# Designing a minibinder for a replication initiation protein

The target is a replication initiation protein from Pseudomonadota.

Target sequence: MKNSLIVKDNALINASYNLELTEQRLVMLAIISARELGQGITADSKLEIHASDYAKLFNVSADASYKALREAVNNLFNRQFSYTAEYKRTGKVGIVRSRWVSRIFYVDDLALLEITFAPDVVPLITRLEEHFTKHEAKQVAHLTSKYATRLYELLIAWREVGKVPQLELSEFRNRLGLLDNEYTAMSDFKKRVLEPSIKQINEHTDITVTYEQHKKGRIISGFSFKFKQKKTAKN

Starting binder: STQEEKEAFLEEKVEEVRRRREAGELFEELIEFAEEALEEAIRRFLDLTPEEMLSIWLNLIVAAQQEDGRQ

The two are predicted to dock like this:
């Protein structure tokens, strides 16, 4: 269940906001979806949201998702905000007034919403990207093995799904950076590379991972993985 | 619990952003505070997910904005 997000209908949070909860969720979903597709966000980007993605991420019914999209169509477009800023040439302070989105397009028959972020919002999203990068680098820095580092990087590329489908053994070894003549016996590979890497990831990172080996006949042909975010920080 | 600690953290930071906004700090200064708060969350919560990072960020950005009570 996806009720672990820290932004809820908190009365304190709601008192300070220009956005309703469903509108904020749509903004979040657009950003997450663009990130997962490797798609940069610019003031020209048309970001697609399907009602099913909303239902999945926020653990709500399909009907609630359709309702949220329909209710947000005009409301999000009408959201305006302002803030104080310096005028660069003089240092004088003024008020910027802007919108969250510059364009919204809803196709009811497809339960599809397309949004474009306003130019003043785009830089705020791109500032966040640096912090995502720092967080990922910090998780890697806690690993002491180059193989654990590369396995972690492989896993977090699939973090939205929580599993990596079967990788053929040769490809998997290559992704870990093994030369053809390193750890050639499967028992050595498991004892010296795979299992220590799993242990370091489980002890030192934000995820817990398990693996499954796959065989073609009697020969191990590949590995697949399942992982999830840890729920509680370890002391 | 970890979820309760994350929610308390967010509430504290949102209130601080609101106070600093009401005291007249520029938006850029409030965004810099939001970045510091996000990095503090990253250090404090080992199980912080990308979704939680985004949630913290958006709440702090919205708190830094002046309210639009007309729309």
């Amino acid at each position: 269940m996806k009720n672990s997000l820290i932004v809820k209908d908190n009365a304190l949070i709601n008192a300070s906001y220009n956005l309703e909860l469903t509108e904020q969720r749509l903004v979040m979903l657009a950003i997450i979806s663009a990130r997962e597709l490797g798609q940069g966000i610019t003031a020209d980007s048309k970001l697609e949201i399907h009602a099913s993605d909303y239902a999945k991420l926020f653990n709500v019914s399909a009907d609630a998702s359709y309702k949220a999209l329909r209710e947000a169509v005009n409301n999000l477009f009408n959201r305006q905000f302002s803030y104080t800023a310096e005028y660069k040439r003089t240092g004088k302070v003024g008020i910027v007034r802007s919108r969250w989105v510059s364009r919204i397009f809803y196709v009811d028959d497809l339960a599809l919403l397309e949004i474009t972020f306003a130019p003043d919002v785009v830089p705020l999203i791109t500032r966040l990207e640096e912090h995502f990068t720092k967080h990922e680098a910090k998780q890697v820095a806690h690993l002491t093995s180059k193989y654990a580092t590369r396995l972690y990087e492989l896993l977090i590329a699939w973090r939205e799904v929580g599993k990596v489908p079967q990788l053929e053994l040769s490809e998997f070894r290559n992704r870990l950076g093994l030369l053809d003549n390193e750890y050639t016996a499967m028992s050595d590979f498991k004892k010296r590379v795979l299992e220590p890497s799993i242990k370091q990831i489980n002890e030192h990172t934000d995820i817990t991972v398990t693996y499954e080996q796959h065989k073609k006949g009697r020969i191990i042909s590949g590995f697949s993985f399942k992982f999830k975010q840890k729920k509680t920080a370890k002391n | 619990s970890t979820q309760e600690e994350k929610e308390a953290f967010l509430e504290e930071k949102v209130e601080e952003v609101r106070r600093r906004r009401e005291a007249g700090e520029l938006f850029e200064e409030l965004i810099e505070f939001a970045e510091e708060a996000l990095e503090e969350a990253i250090r404090r919560f080992l199980d912080l997910t990308p979704e939680e990072m985004l949630s913290i960020w958006l709440n702090l950005i919205v708190a830094a904005q002046q309210e639009d009570g007309r729309q």

All structures and binding changes here are computed predictions, not measurements.

## Helix 3 and the loop beyond it

Q: Judging by predicted binding, would I regret ordering the starting binder with I42→M, V62→A and Q65→L?

A: No, predicted binding improves, and this candidate becomes the current lead. In helix 2, M42 rests on target H135 as isoleucine did. In helix 3, A62 gives up valine's packing on target Y17 and W100. In the following loop, glutamine touched only target F81, whereas L65 also reaches Y83 and W100, an aromatic patch that plausibly suits leucine. The pose shifts, and binder E67 gains a salt bridge to target R79. No single substitution can take the credit.

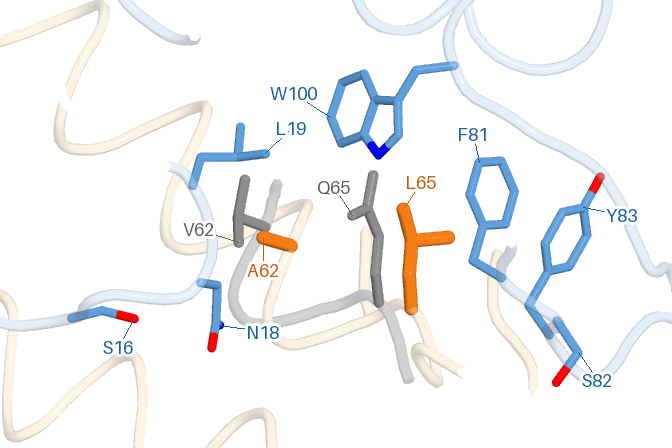
Q65→L and V62→A near target F81, Y83 and W100, with old side chains in gray, new ones in orange and target residues in blue. Throughout, dashed lines are the polar contacts of just the one model drawn; a bond that most other predictions lack is treated as absent in the text.

Q: Can you tell me whether L65→I damages the interface?

A: Predicted binding holds, and the current lead stays. Isoleucine loses target Y83 but keeps F81 and W100, which suggests that this loop position accepts more than one hydrophobic shape.

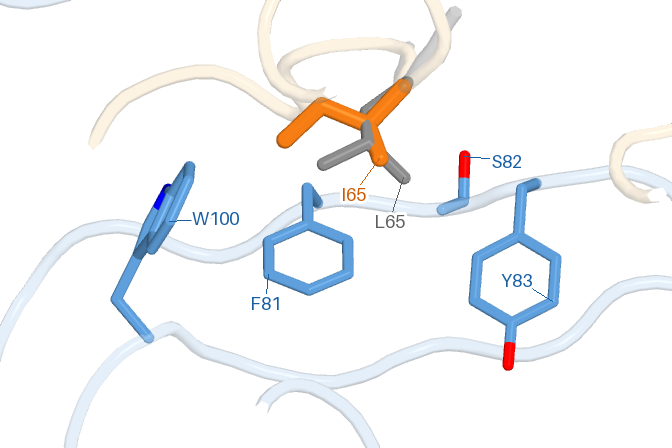
L65→I beside target F81, Y83 and W100.

Q: Is the candidate with L58→Q and L65→M predicted to be better, worse or tied?

A: Tied, so neither is kept. In helix 3, L58 packs on target L19, Q24 and V27. Glutamine keeps V27, adds M28 and hydrogen-bonds to the backbone of Q24, which may offset the cost of placing a polar group there. M65, like isoleucine, keeps target F81 and W100 but misses Y83.

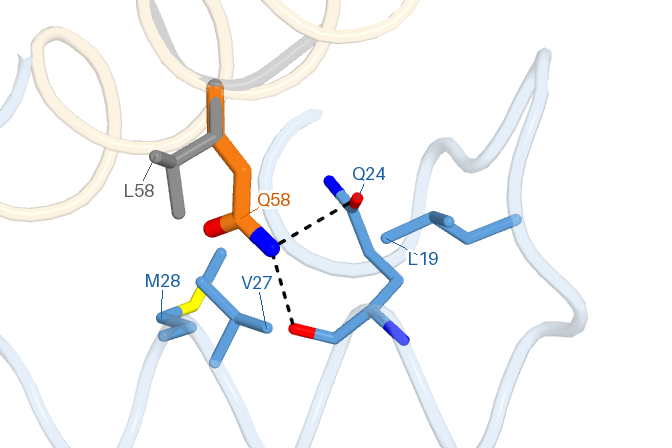
L58→Q among target L19, Q24, V27 and M28, with the old binder overlaid on the new pose.

## Across the three helices

Q: True or false: L10→E, R18→T and I31→W together weaken predicted binding.

A: True, and by a lot. The candidate has no reliable pose and is dropped. In the current lead's helix 1, L10 grazes target A15 and R18 hydrogen-bonds to target N18. In helix 2, I31 packs on target L124 and R127. Tryptophan may be too bulky there, but the lost arginine or the new charge could also be responsible.

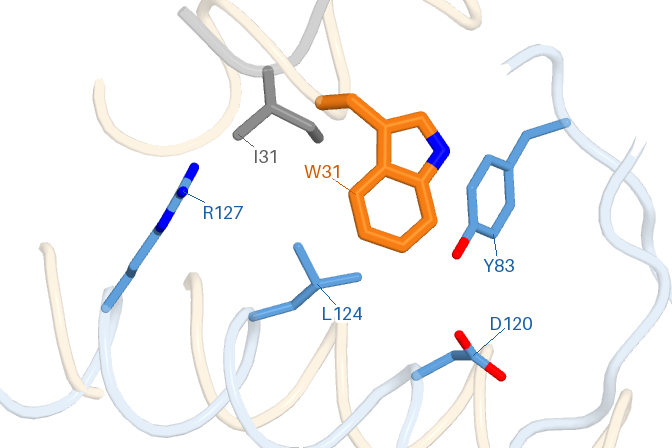
I31→W near target Y83, L124 and R127, overlaid on the earlier design's pose.

Q: Is predicted binding gained or reduced with L54→W and A62→M?

A: Reduced, so the current lead stands. Both helix 3 side chains touch more of the target. W54 adds V27, I31 and E160 to leucine's M28 and L128, and M62 packs on N18 and W100, where alanine only brushed N18 and L19. Meanwhile binder L38, E39 and M42 lose their contacts with target H131, K134 and H135. The added bulk may pry helix 2 away.

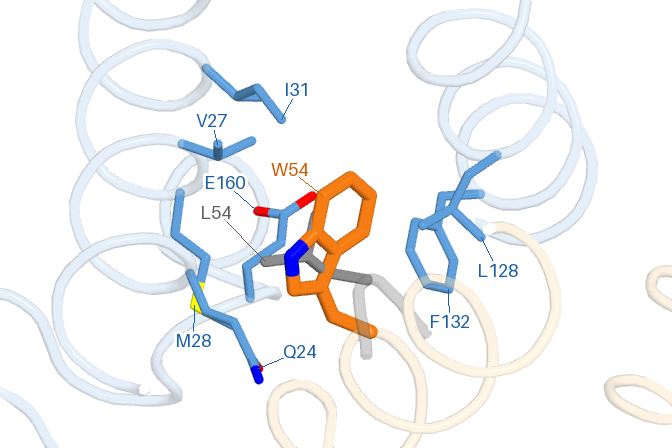
L54→W among target V27, M28, I31, L128 and E160.

Q: Is L58→D something I would regret ordering, as far as binding goes?

A: Probably. Predicted binding is far worse, no dependable pose emerges, and leucine stays. Its site among target L19, Q24 and V27 is largely nonpolar. Neutral glutamine was tolerated, so the likely problem is burying a short, charged side chain away from water.

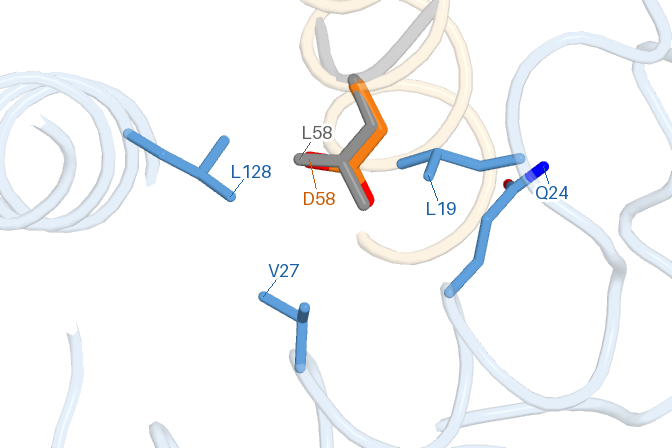
L58→D near target L19, Q24, V27 and L128, overlaid on the earlier design's pose.

Q: Would Q3→Y with E67→R harm the interface?

A: No, predicted binding is about the same, and the current lead remains. In helix 1, Q3 hardly reaches target L12, while tyrosine packs on target L5. In the last loop, R67 gives up the salt bridge to target R79 and only skims S16, Y17, N18 and Q80. The pose shifts. Either that bridge matters little or the new packing makes up for it.

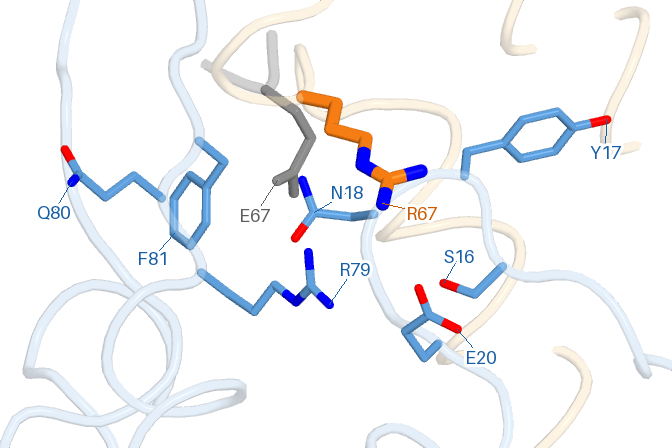
E67→R near target S16, Y17, N18, R79 and Q80.

Q: Which tag fits the prediction for L54→F, N59→S and E67→L: better, worse or tie?

A: Worse, and none is carried forward. F54 adds target Q24, V27 and I31 to leucine's contacts, but binder M53 loses target H131 and binder I61 loses target W100. Further along helix 3, serine gives up N59's faint contacts around target Q24, and L67 cannot form the bridge to target R79. Crowding by a ring at 54 would echo the tryptophan candidate, though neither tests it alone.

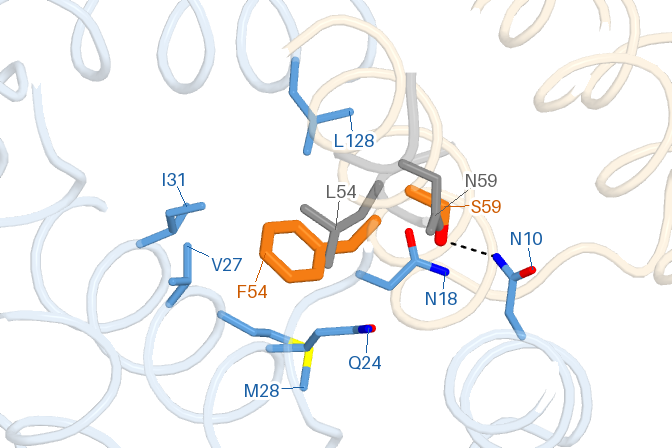
L54→F and N59→S near target N18, Q24, V27, M28 and L128.

Q: True or false: E51→R, L58→K and A62→T make this a weaker binder in the prediction.

A: True, much weaker. No trustworthy pose is found, and the candidate is discarded. All three lie in helix 3, where E51 packed on target V7, L58 filled its nonpolar site and A62 lay lightly against target N18 and L19. A buried charge at 58 is a reasonable suspect after the aspartate result, but the charge reversal at 51 and the branched threonine may contribute.

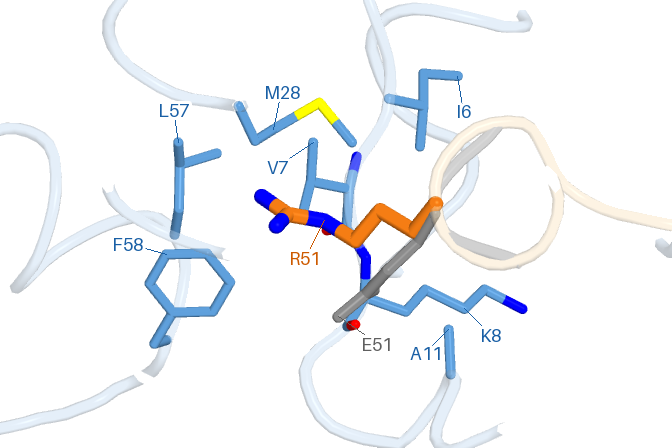
E51→R near target V7, K8, M28 and F58, overlaid on the earlier design's pose.

## The edges of the interface

Q: Do L46→T, L48→S and N59→E raise or lower predicted binding?

A: They lower it, so the current lead is unchanged. In the loop before helix 3, L46 had no stable target contact, while T46 hydrogen-bonds with target Q229 and K231. S48 loses leucine's slight touch on target H135, and E59, like asparagine, only skirts the surface near target Q24. Binder M53 also loses target H131 and H135. The two leucines may have helped shape the loop that positions it.

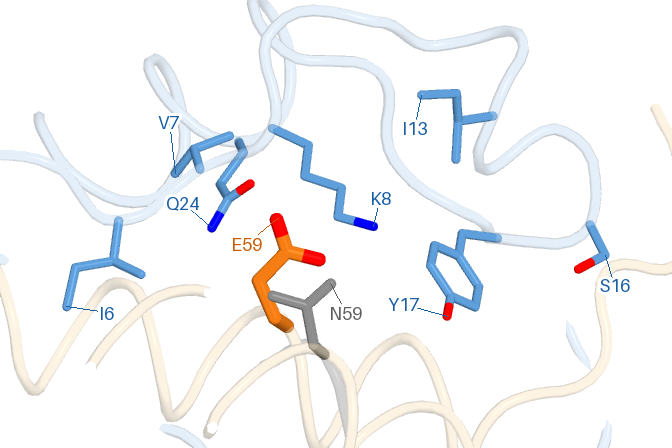
N59→E near target I13, S16, Y17 and Q24.

Q: Would ordering L10→I be a mistake for binding?

A: Not really. Predicted binding is unchanged, and the substitution is not kept. This helix 1 position trades a glancing contact with target A15 for packing on target I13, a modest exchange between similar hydrophobic side chains.

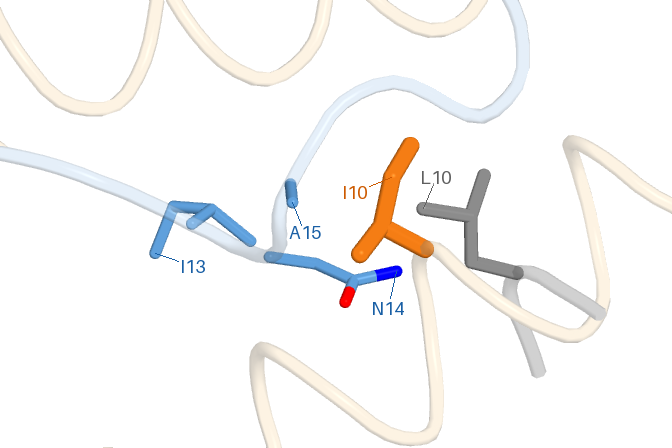
L10→I beside target I13, N14 and A15.

Q: Does the interface suffer with I61→V?

A: No, predicted binding holds, and the current lead keeps isoleucine. I61, late in helix 3, packs on target W100 and L124, which the shorter valine only just reaches. New hydrogen bonds from binder E25 to target T84 and from binder N59 to target Q24 may compensate.

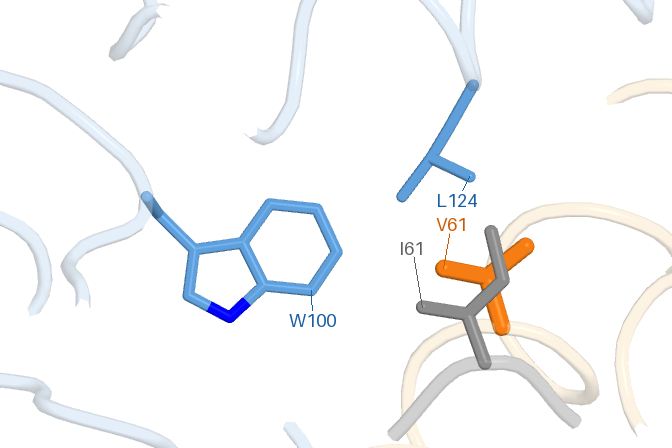
I61→V beside target W100 and L124.

## Helix 3 and its neighbours

Q: Better, worse or tie: how is P50→K predicted to fare?

A: Better, and it becomes the current lead. At the start of helix 3, lysine packs on target F132 as proline did, but also brings a positive charge close to target R35, which should be unfavorable. Elsewhere, binder E52 gains contact with target N10 and binder D68 hydrogen-bonds to target S82. Removing proline may let the helix settle differently, but the local contacts do not explain the gain.

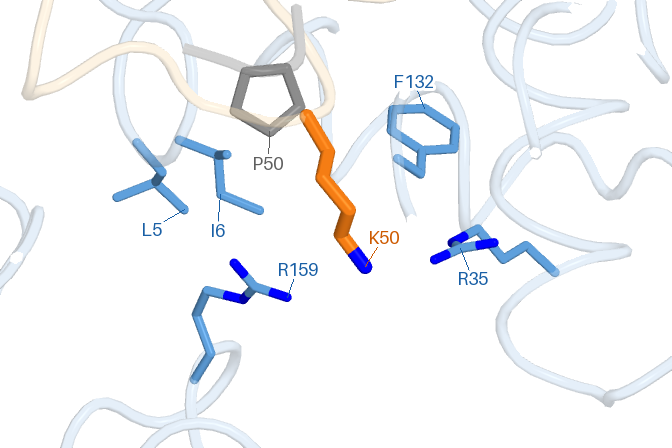
P50→K near target R35, F132 and R159.

Q: True or false: E35→L, E52→G and L65→I reduce predicted affinity.

A: True, sharply, and all three are left behind. In helix 2, L35 still packs on target H131 but loses glutamate's hydrogen bond to it and the salt bridge to target R127. In helix 3, G52 loses the contacts with target N10, L12 and I13, and glycine tends to destabilize helices. I65 trades target Y83 for N18. The pose shifts, and helix 1 loses packing on target L12 and Y17. Since L65→I was harmless earlier, suspicion falls on the other two.

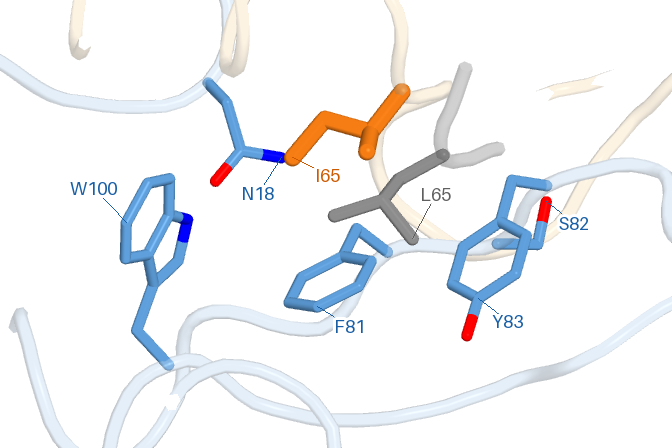
L65→I among target N18, F81, Y83 and W100.

Q: Does L58→I gain or cost predicted binding?

A: Neither, so leucine stays. Isoleucine keeps the packing that L58 now makes on target V27 and M28, and adds Q24, while binder L54 loses target L128. The site appears to accept uncharged side chains of about this size.

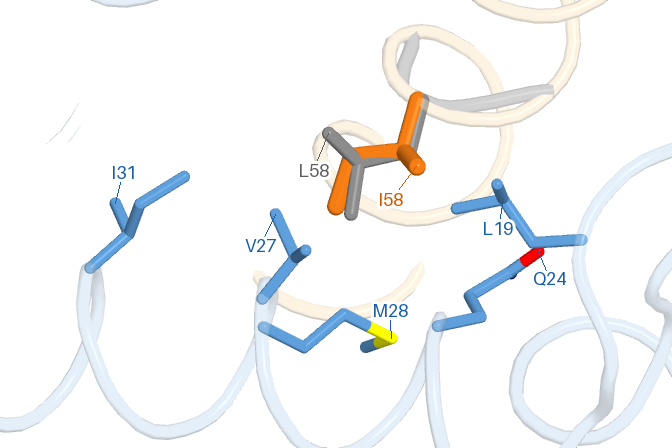
L58→I among target Q24, V27 and M28.

Q: Would I regret ordering E52→D with S55→A?

A: Not really. Predicted binding barely moves, and the current lead stays. In helix 3, D52 keeps target L12 but loses I13 and the hydrogen bond to N10. A55 replaces serine's hydrogen bond to the backbone of target L12 with simple packing on that residue. Neither bond seems essential.

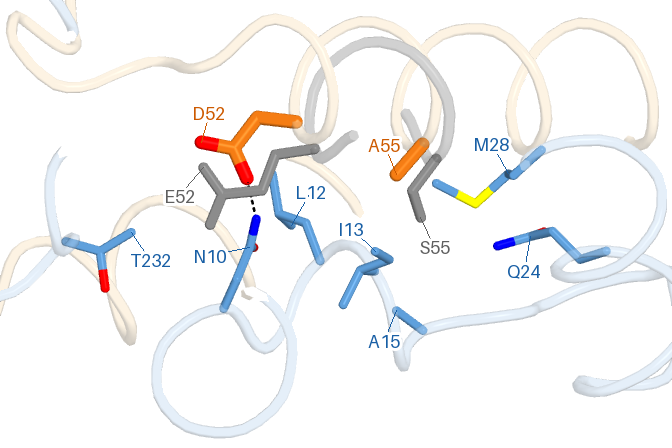
E52→D and S55→A near target N10, L12 and I13.

Q: Can you tell me whether E35→S with L54→V damages the interface?

A: No, predicted binding improves, and this candidate becomes the current lead. S35 keeps the hydrogen bond to target H131, which leucine could not make. It loses the salt bridge to target R127, but binder E32 takes that over. V54 keeps target M28 and exchanges I31, I32 and L128 for Q24 and F132, while binder E51 gains a salt bridge to target R25. Smaller side chains may let the helices seat more comfortably, although the two effects cannot be separated.

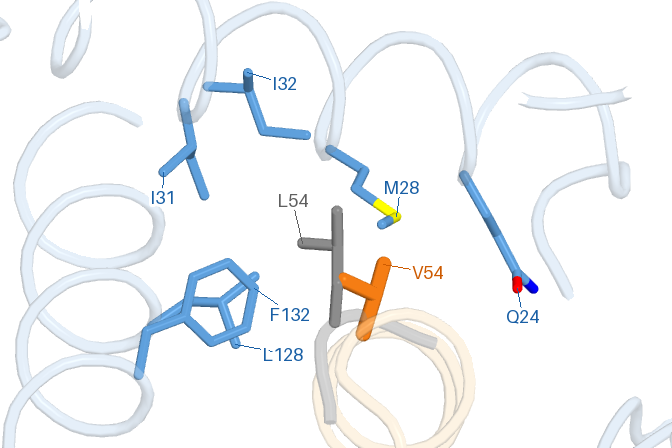
L54→V among target Q24, M28, L128 and F132.

## The whole interface

This last candidate is the best overall. It carries E35→S, I42→M, P50→K, L54→V, V62→A and Q65→L, and is predicted to bind far better than the starting design, with a confidently modelled interface.

Final binder: STQEEKEAFLEEKVEEVRRRREAGELFEELIEFASEALEEAMRRFLDLTKEEMVSIWLNLIAAALQEDGRQ

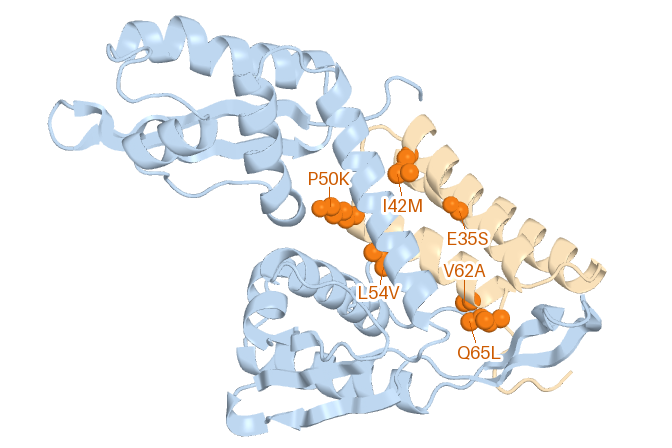
The final complex, with the target in pale blue, the binder in pale orange and side chains that differ from the start as orange spheres.

The predictions favor a nonpolar core built on helix 3. Binder V54 and L58 meet target Q24, V27 and M28, while W57 and I61, joined by F27 and I31 from helix 2, cover the region around target L124. Position 58 takes a medium-sized, uncharged side chain. Position 65 suits a hydrophobic one against target F81, with leucine, isoleucine and methionine performing similarly.

Around that core, the predictions favor keeping binder L38, M42 and M53 against target H131 and H135, with a hydrogen-bonding side chain at 35. Lysine is preferred to proline at 50, and in the final model it pairs with target E136. Acidic binder residues 32, 39, 51 and 67 pair with target R127, K134, R25 and R79, though the last bridge may be dispensable. The backbones of binder F27, Q66 and D68 hydrogen-bond to those of target T84, S82 and Q80.

The clearest thing to avoid is burying a charge at 58. Aromatic rings at 31 or 54, larger side chains than alanine at 62, glycine at 52 and replacements for N59 or the loop leucines also look risky, but each appeared in a poorer candidate alongside other substitutions. In these models, extra contacts at one position do not pay when neighbouring residues lose their hold on the target.